# Mutations in a helical minibinder against a grass rhodanese domain-containing protein

The binder covered a surface of helices and loops on a rhodanese domain-containing protein from Poaceae, where arginine and lysine side chains lay among small nonpolar patches. The starting design, 78 residues long, met this surface with two helices. All structures and binding effects described here, however plausible, were computed rather than measured.

Target sequence: MGSLRGGGSGVQEAAAEREARSVDAEEACALLSAGRHRYLDVRMWEDFDKGHVAGARNVPYYLSVTPRAREKNPHFVDQVAALYATHDPIIVGCRSGVRSKLATADLVAAGFKNVRNLEGGYLSLLRAANQEPPET

Starting binder sequence: MNPKIKGILKFILKFLKIMYKKIEMKMEYIRKLLRKYKKKGDKEIVKFLEEMLQFLDFQLDVIDYFIDKIKKKIKKNQ

Here is the predicted structure of the unmutated complex.
């Protein structure tokens, strides 16, 4: 994933691709309600088990997180590929949208064509629904 | 567990949960700024705000880590 580089046409990592890869909570709710989009939750299982979007599937992006280290799931792309085809429309969410932005980039690099990051993550969906997040 | 230690852990847990919510609110404000400056095309400010979001999200990870450890100590033997 490259940094944003402006200036005319012909940019290295097309700005339109980066923008098309993100949705806010309102748009995500609309897409999920229409029934064509899948929700991929990339939080750790313990968080997923406490509460998640209905019908979501869970593939953790990190296997563990400590103050000193994050252990990335080395099988993340393979595990997602076992659940979805590369053309499936997928909304990718984590707690706050930061981890899922990385996960979305990894999936795009692996050939997934229709993945979108949920900006603000699961917290933004709960806030939009006026619900409290589950305790950790 | 010693009741005094249990009380101290519950106090720290409450403090950590308050910090967590404050950081969440700051992250939402920063996302609003990020959308504004992406529209303006100010790439240096956008990069700075994205770095701030990554830093704050890391602080949430650290807080979650300690919340989980404290909850486990309160509920179960070690």
């Amino acid at each position: 994933m490259g940094s944003l580089r402006g200036g005319g046409s012909g940019v290295q990592e097309a700005a339109a691709e980066r923008e098309a890869r993100s949705v806010d909570a309102e748009e995500a709710c609309a897409l999920l309600s229409a029934g064509r989009h899948r929700y991929l939750d990339v939080r750790m299982w313990e968080d997923f088990d406490k509460g998640h979007v209905a019908g979501a599937r869970n593939v953790p992006y990190y296997l563990s997180v400590t103050p000193r280290a994050r252990e990335k799931n080395p099988h993340f792309v393979d595990q997602v590929a076992a659940l979805y085809a590369t053309h499936d429309p997928i909304i990718v969410g984590c707690r706050s949208g930061v981890r899922s932005k990385l996960a979305t980039a990894d999936l795009v690099a692996a050939g997934f064509k229709n993945v979108r990051n949920l900006e603000g993550g699961y917290l933004s969906l709960l806030r939009a629904a006026n619900q409290e997040p589950p305790e950790t | 567990m010693n009741p005094k230690i249990k009380g101290i852990l519950k106090f720290i847990l409450k403090f950590l949960k308050i910090m967590y919510k404050k950081i969440e609110m700051k992250m939402e404000y920063i996302r609003k700024l990020l959308r504004k400056y992406k529209k303006k095309g100010d790439k240096e400010i956008v990069k700075f705000l994205e770095e701030m979001l990554q830093f704050l999200d890391f602080q949430l990870d650290v807080i979650d880590y300690f919340i989980d450890k404290i909850k486990k100590k309160i509920k179960k033997n070690q």

Each variant was made by mutating the running best, initially the starting design, and was compared with it. Mutations were carried forward only where stated.

## Val62Pro

The Val62Pro variant's predicted affinity for the target was lower than that of the running best. Both valine and proline, in the binder's second helix, rested against target Pro67. Proline lacks the amide hydrogen needed for helical hydrogen bonding, so the cost probably lay in the helix itself.

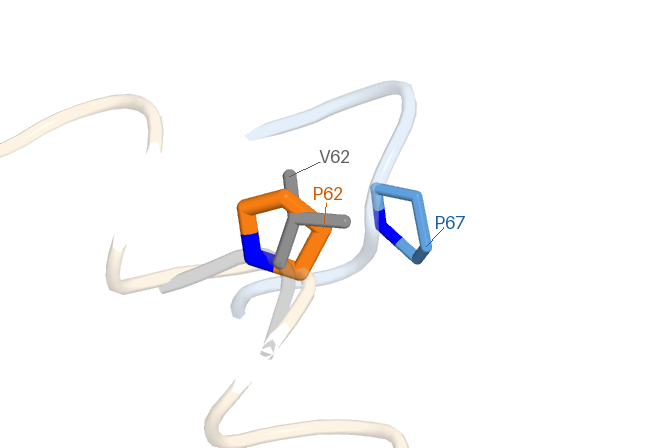
Val62Pro beside target Pro67, with the old side chain in gray, the new one in orange and the target in blue. Dashes in these pictures mark polar contacts in a single prediction; the description keeps to bonds found in a majority of the models.

## Phe58Ile

The modelled interaction between the target and the Phe58Ile variant suffered. Phenylalanine, in the second helix, had grazed target loop residues Pro67 and Arg70, whereas isoleucine brushed only Arg70. A shorter, branched side chain may have reached this loop less well than a ring.

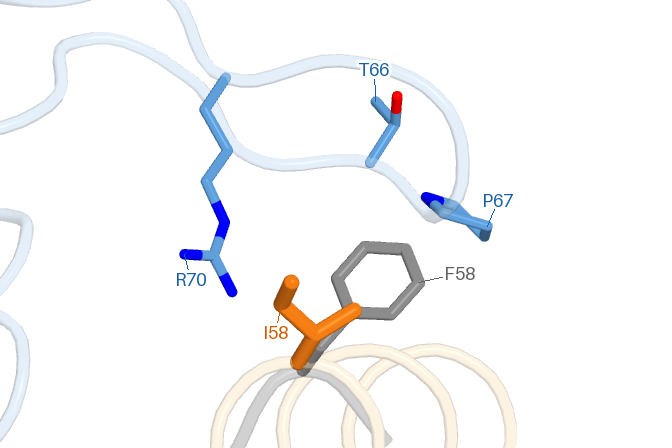
Phe58Ile with target Thr66, Pro67 and Arg70.

## Lys17Glu, Val62Phe, Tyr65Leu and Lys71Leu

In silico, this variant's affinity declined steeply relative to the running best. Binder Val62 and Tyr65 had covered target Pro67, binder Lys71 had hydrogen-bonded to the backbone of target Thr136, and binder Lys17 had lain near target Glu135. The variant could not be placed reliably, leaving the responsible mutation unidentified.

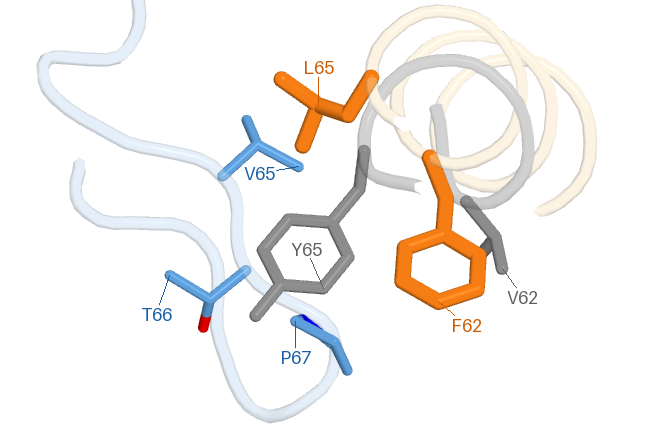
Tyr65Leu and Val62Phe with target Val65, Thr66 and Pro67.

## Arg35Gln, Lys43Met and Phe58Trp

The binder with these mutations was predicted to roughly match the running best. Tryptophan spread over target Arg68, Ala69 and Arg70, while the new glutamine and methionine made no lasting contact. The first helix lost its packing against target Gly120 and Leu123, perhaps offsetting the larger ring.

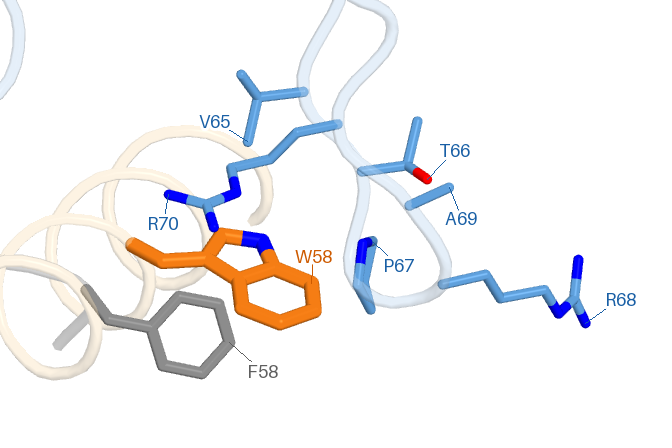
Phe58Trp with target residues Val65 to Arg70.

## Ile18Lys, Glu24Asp, Tyr65Trp and Lys71His

Together, these mutations were expected to strengthen the complex, and all were carried forward. Binder position 24, in the first helix, exchanged packing against target Leu123 for a salt bridge with target Arg127. Tryptophan covered target Thr66 and Pro67 as tyrosine had, but with a broader ring. Either change could have helped. Histidine gave up the lysine's hold on target Thr136, and binder position 18 stayed out of steady contact.

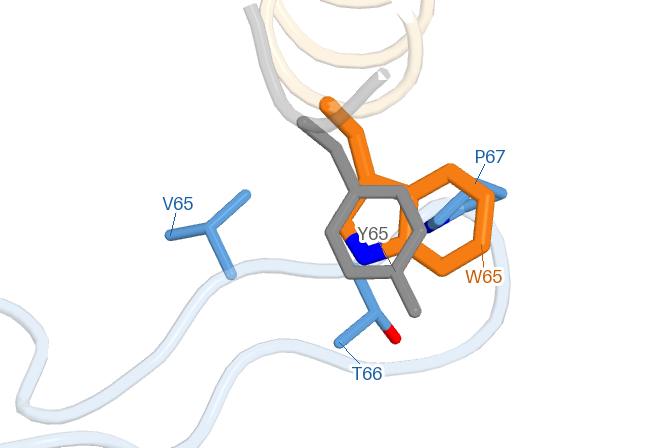
Tyr65Trp with target Val65, Thr66 and Pro67.

## Lys21Arg, Arg35Lys and Phe58Tyr

The computed consequence of these mutations was essentially preserved binding. Tyrosine kept the ring's contact with target Arg70 and added hydrogen bonds to the backbone of target Thr66, Pro67 and Ala69. Binder position 21, however, lost its salt bridge with target Glu135, and position 35 switched partners from target Glu119 to target Asp24. Gains and losses may have cancelled.

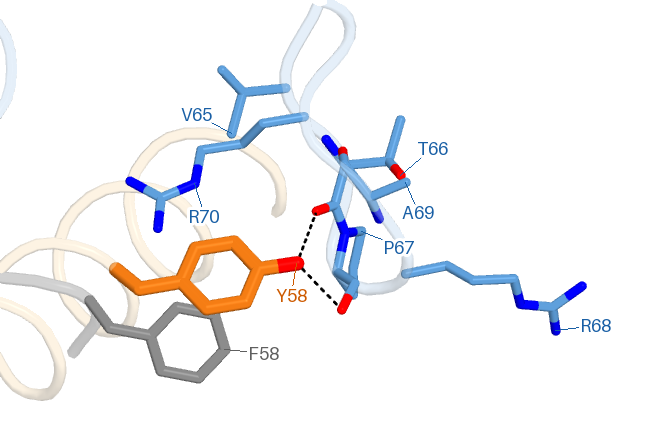
Phe58Tyr with target residues Val65 to Arg70.

## Tyr20Arg, Asp24Glu, Arg31Phe and Leu60Gly

This variant's affinity appeared lower in the prediction than that of the running best. The new glutamate paired with target Arg95 and Arg127, but the new arginine brought a like charge against Arg95. Phenylalanine could not keep binder Arg31's hydrogen bond to the backbone of target Ser96, and glycine removed the leucine's packing against target Arg95. These costs plausibly outweighed the added salt bridge.

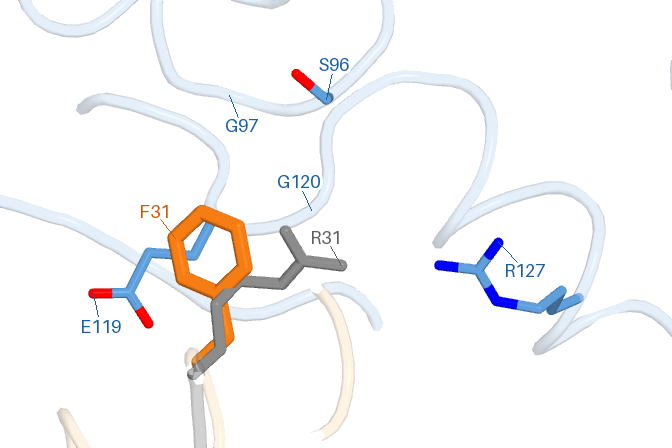
Arg31Phe with target Ser96, Glu119, Gly120 and Arg127.

## Met27Glu, Glu28Leu and Leu60Met

The predicted interaction between the target and this variant suffered. Binder Glu27 gained a hydrogen bond to target Ser96, and binder Met60 lay against target Arg95 as leucine had. Binder Leu28 still touched target Arg127 but could not pair with its charge, one possible source of the decline.

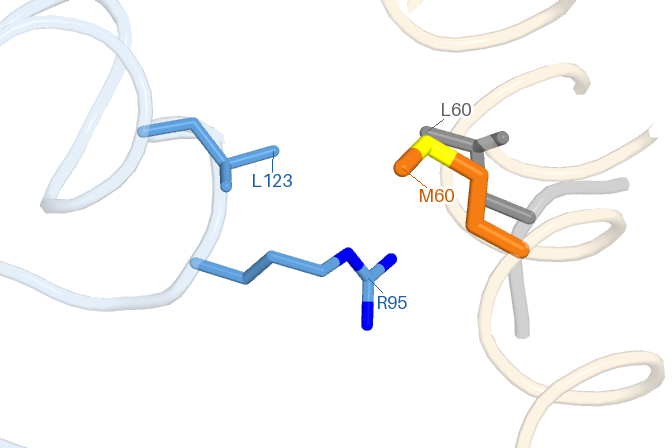
Leu60Met with target Arg95 and Leu123.

## Leu60Trp, Asp61Phe and Trp65Leu

In silico, this variant's affinity fell far below that of the running best. Binder Leu60 and Asp61 had engaged target Arg95, through packing and a salt bridge respectively, and binder Trp65 had covered target Thr66 and Pro67. No dependable binding geometry emerged, so crowding by the two new rings remained a conjecture.

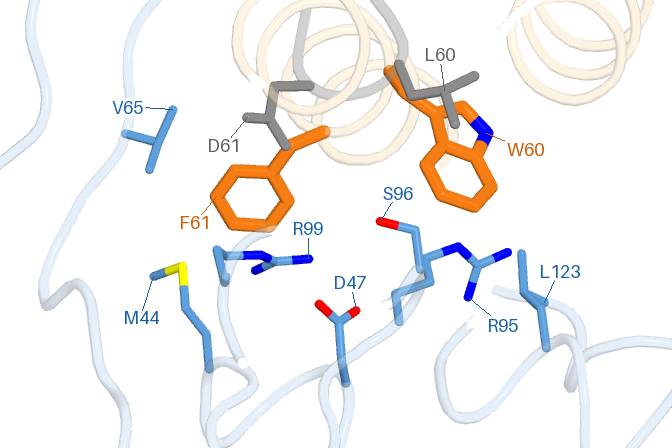
Asp61Phe and Leu60Trp with target residues including Val65, Arg95 and Arg99.

## Glu50Arg, Gln54Ile and Asp61Glu

The binder with these mutations was predicted to underperform the running best. Charge reversal at binder position 50 replaced a salt bridge to target Lys101 with neighbouring positive charges, the likeliest penalty. Isoleucine retained the glutamine's contact with target Val98, and the longer acid at binder position 61 reached target Arg99 as well as Arg95.

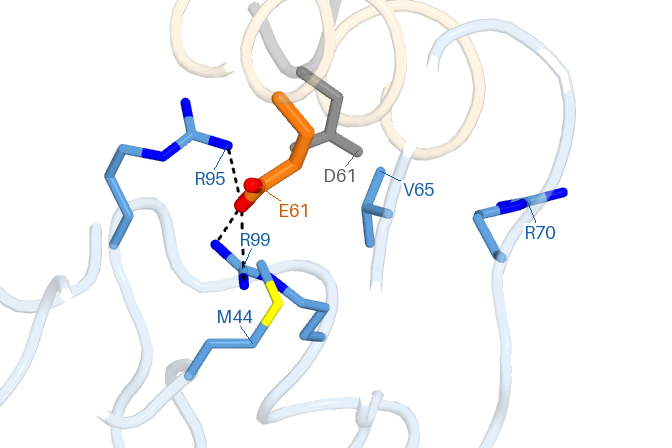
Asp61Glu with target Val65, Arg70, Arg95 and Arg99.

## Lys73Leu

Lys73Leu was expected to leave the complex about as stable as before. Neither side chain, near the end of the second helix, made sustained contact with the target, which probably explained why removing the charge mattered little.

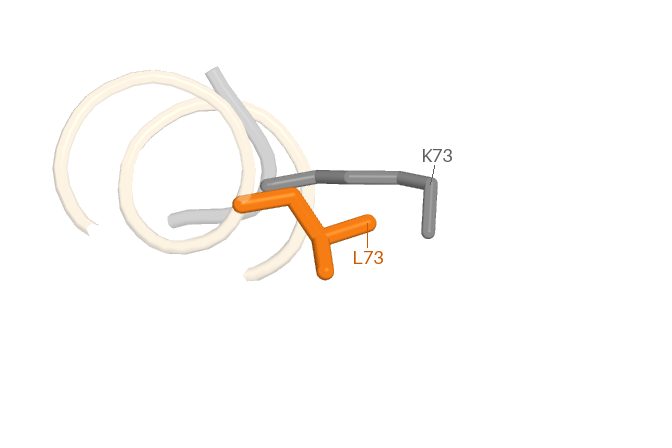
Lys73Leu, with no target residue near enough to be drawn.

## Arg31Thr, Asp57Gln and Asp61Glu

The predicted consequence of these mutations was greatly weakened binding. Binder Asp57 and Asp61 had both formed salt bridges with target Arg95, while binder Asp57 and Arg31 had hydrogen-bonded to target Ser96. Disturbing this network may have been costly, but the variant's placement was too uncertain to show new contacts.

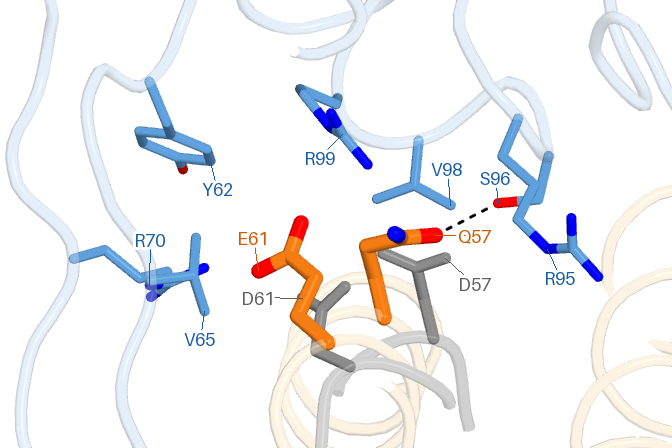
Asp61Glu and Asp57Gln with target residues including Arg95, Ser96, Val98 and Arg99.

## Arg35Lys, Leu53Ala and Asp61Gly

This variant's computed affinity was higher than that of the running best, and all three mutations were kept. Binder positions 35 and 61 lost salt bridges with target Glu119 and Arg95, respectively, while alanine, like leucine, only skimmed target Val98. Binder Asp57 also released target Arg95, which now hydrogen-bonded to and lay against binder Tyr20. Smaller side chains may have let the interface resettle, although the contacts alone did not explain the gain.

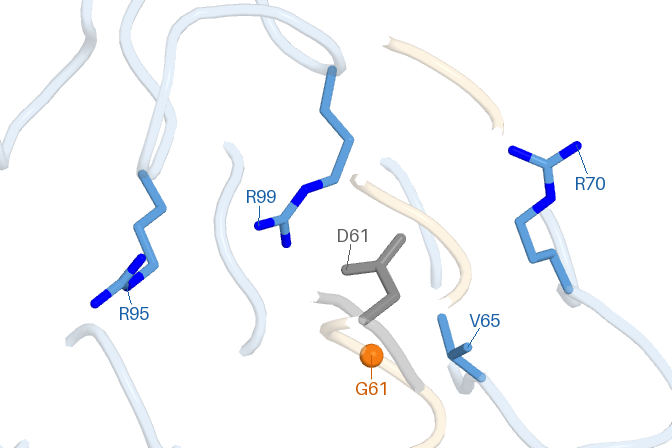
Asp61Gly with target Val65, Arg70, Arg95 and Arg99.

## Tyr20Val, Asp24Asn, Arg31Ile and Phe58Gln

The modelled interaction with this variant suffered severely. Target Arg95 lost both its hydrogen bond with binder Tyr20 and its salt bridge with binder Asp24, pairing instead with binder Asp64. Glutamine kept the phenylalanine's contact with target Arg70 but not Val65, and isoleucine stayed against target Gly120. Losses around Arg95 and at the target loop probably combined.

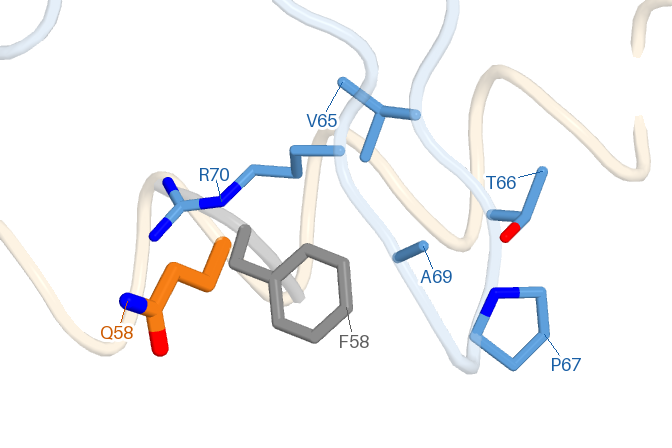
Phe58Gln with target Val65, Thr66, Pro67, Ala69 and Arg70.

## Lys17Ile, Glu50Ala, Trp65Phe and His71Tyr

In silico, this variant's affinity dropped sharply relative to the running best. Alanine removed the acid that had paired with target Lys101, and phenylalanine offered a smaller ring to target Thr66 and Pro67. Binder Lys17 and His71 had only brushed the target's C-terminus. Without a trustworthy model of the new complex, the loss could not be apportioned.

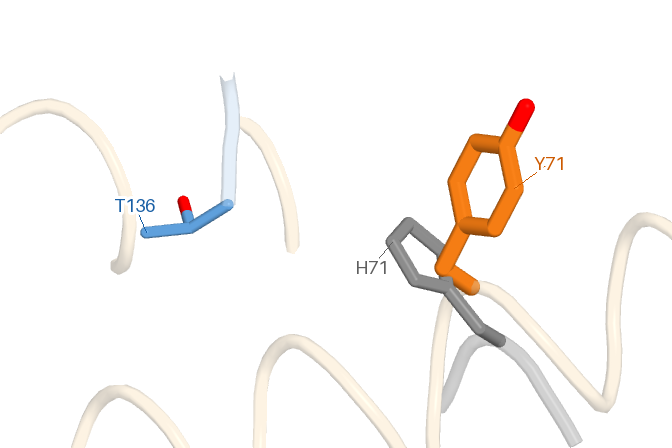
His71Tyr beside target Thr136, with the variant superimposed on the earlier design's pose.

## Tyr20Arg, Asp24Met and Asp57Glu

The binder with these mutations was predicted to underperform the running best by a wide margin. Binder Tyr20 and Asp24 had held target Arg95, and binder Asp57 had paired with target Arg99. Giving Arg95 a positive neighbour while removing its acidic partner was plausibly unfavorable, though no reliable arrangement was found to confirm this.

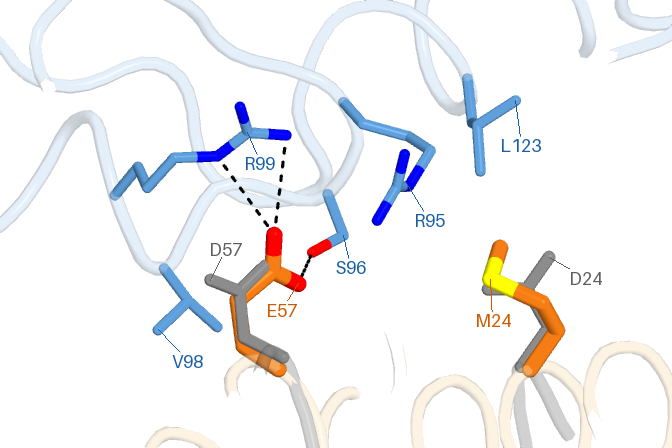
Asp57Glu and Asp24Met with target Arg95, Ser96, Val98, Arg99 and Leu123.

## Arg31Gln, Glu50Asn and Gly61Asp

These mutations were expected to weaken the complex greatly. Glutamine and asparagine retained only glancing contact where binder Arg31 had pressed against target Gly120 and binder Glu50 had paired with target Lys101. The restored aspartate formed salt bridges with target Arg95 and Arg99, but binder Tyr20 and Asp24 lost their hold on Arg95. The new pairings apparently did not compensate.

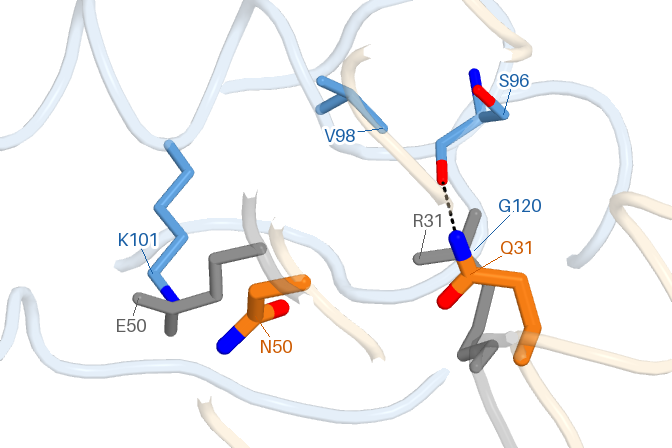
Arg31Gln and Glu50Asn with target Ser96, Val98, Lys101 and Gly120.

## Met27Ile

The computed consequence of Met27Ile was strengthened binding, and the mutation was carried forward. Methionine, in the first helix, had rested on target Val98, whereas isoleucine only grazed target Ser96 and Val98. The gain belonged to this single mutation, but the contacts did not account for it.

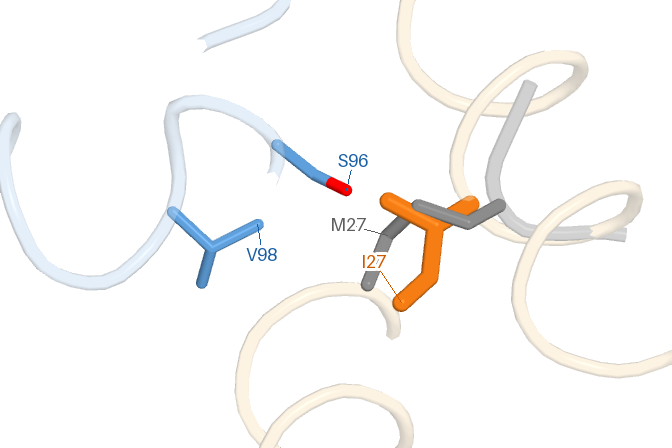
Met27Ile with target Ser96 and Val98.

## Lys17Arg, Tyr20Gln and Phe58Tyr

This variant's predicted affinity was higher than that of the running best, and its mutations were retained. Where lysine had scarcely reached the target, arginine formed a salt bridge with target Glu135 and a hydrogen bond to the backbone of target Thr136. Binder position 20 transferred its hydrogen bond from target Arg95 to Thr136. Binder Tyr58 preserved the ring's packing and added hydrogen bonds to the backbone of target Thr66, Pro67 and Ala69. Phe58Tyr had also occurred in a neutral variant, so it could not be credited alone.

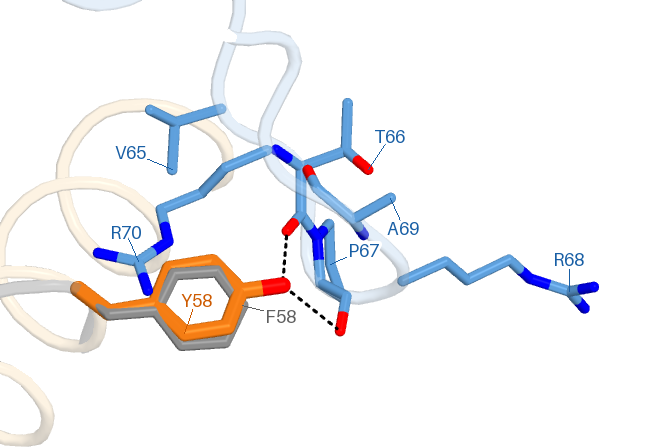
Phe58Tyr with target residues Val65 to Arg70.

## The accumulated mutations

The last variant was the best overall, with predicted binding far stronger than that of the starting design.

Final binder sequence: MNPKIKGILKFILKFLRKMQKKIDMKIEYIRKLLKKYKKKGDKEIVKFLEEMAQFLDYQLGVIDWFIDKIHKKIKKNQ

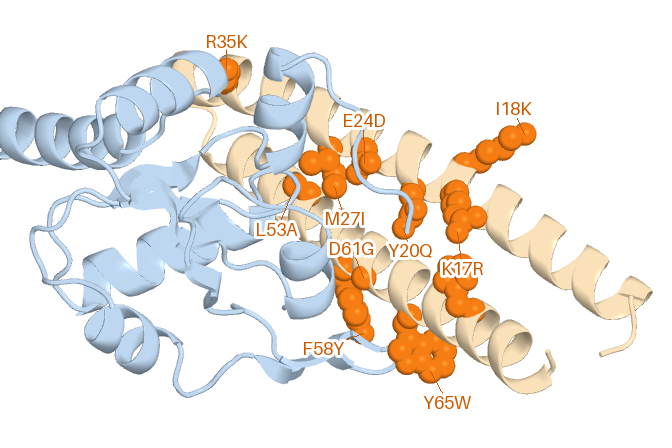
The whole final complex, with the target in pale blue, the binder in pale orange and side chains that differ from the start as orange spheres.

## What the predictions favored

Along the target loop from Val65 to Arg70, the predictions favored aromatic side chains: tryptophan at binder position 65, over target Pro67, and a ring at binder position 58, where tyrosine also bonded to the target backbone.

The target's basic patch favored well-placed acids, with binder Asp24, Glu50 and Asp57 facing target Arg95, Lys101 and Arg99, respectively. More salt bridges were not always better, since the best design had glycine in place of aspartate at binder position 61. Near target Val98, binder position 27 favored isoleucine over methionine. Binder Arg31 covered target Gly120, while binder Arg17 and Gln20 supplied polar contacts to the target's C-terminus.

The predictions disfavored proline at binder position 62 and isoleucine at 58, each tested alone. Evidence from combined mutations, and thus less certain, argued against arginine at binder position 20 or 50, beside the target's positive charges, against a smaller side chain at binder position 65, and against replacing binder Asp24, Arg31, Glu50 or Asp57.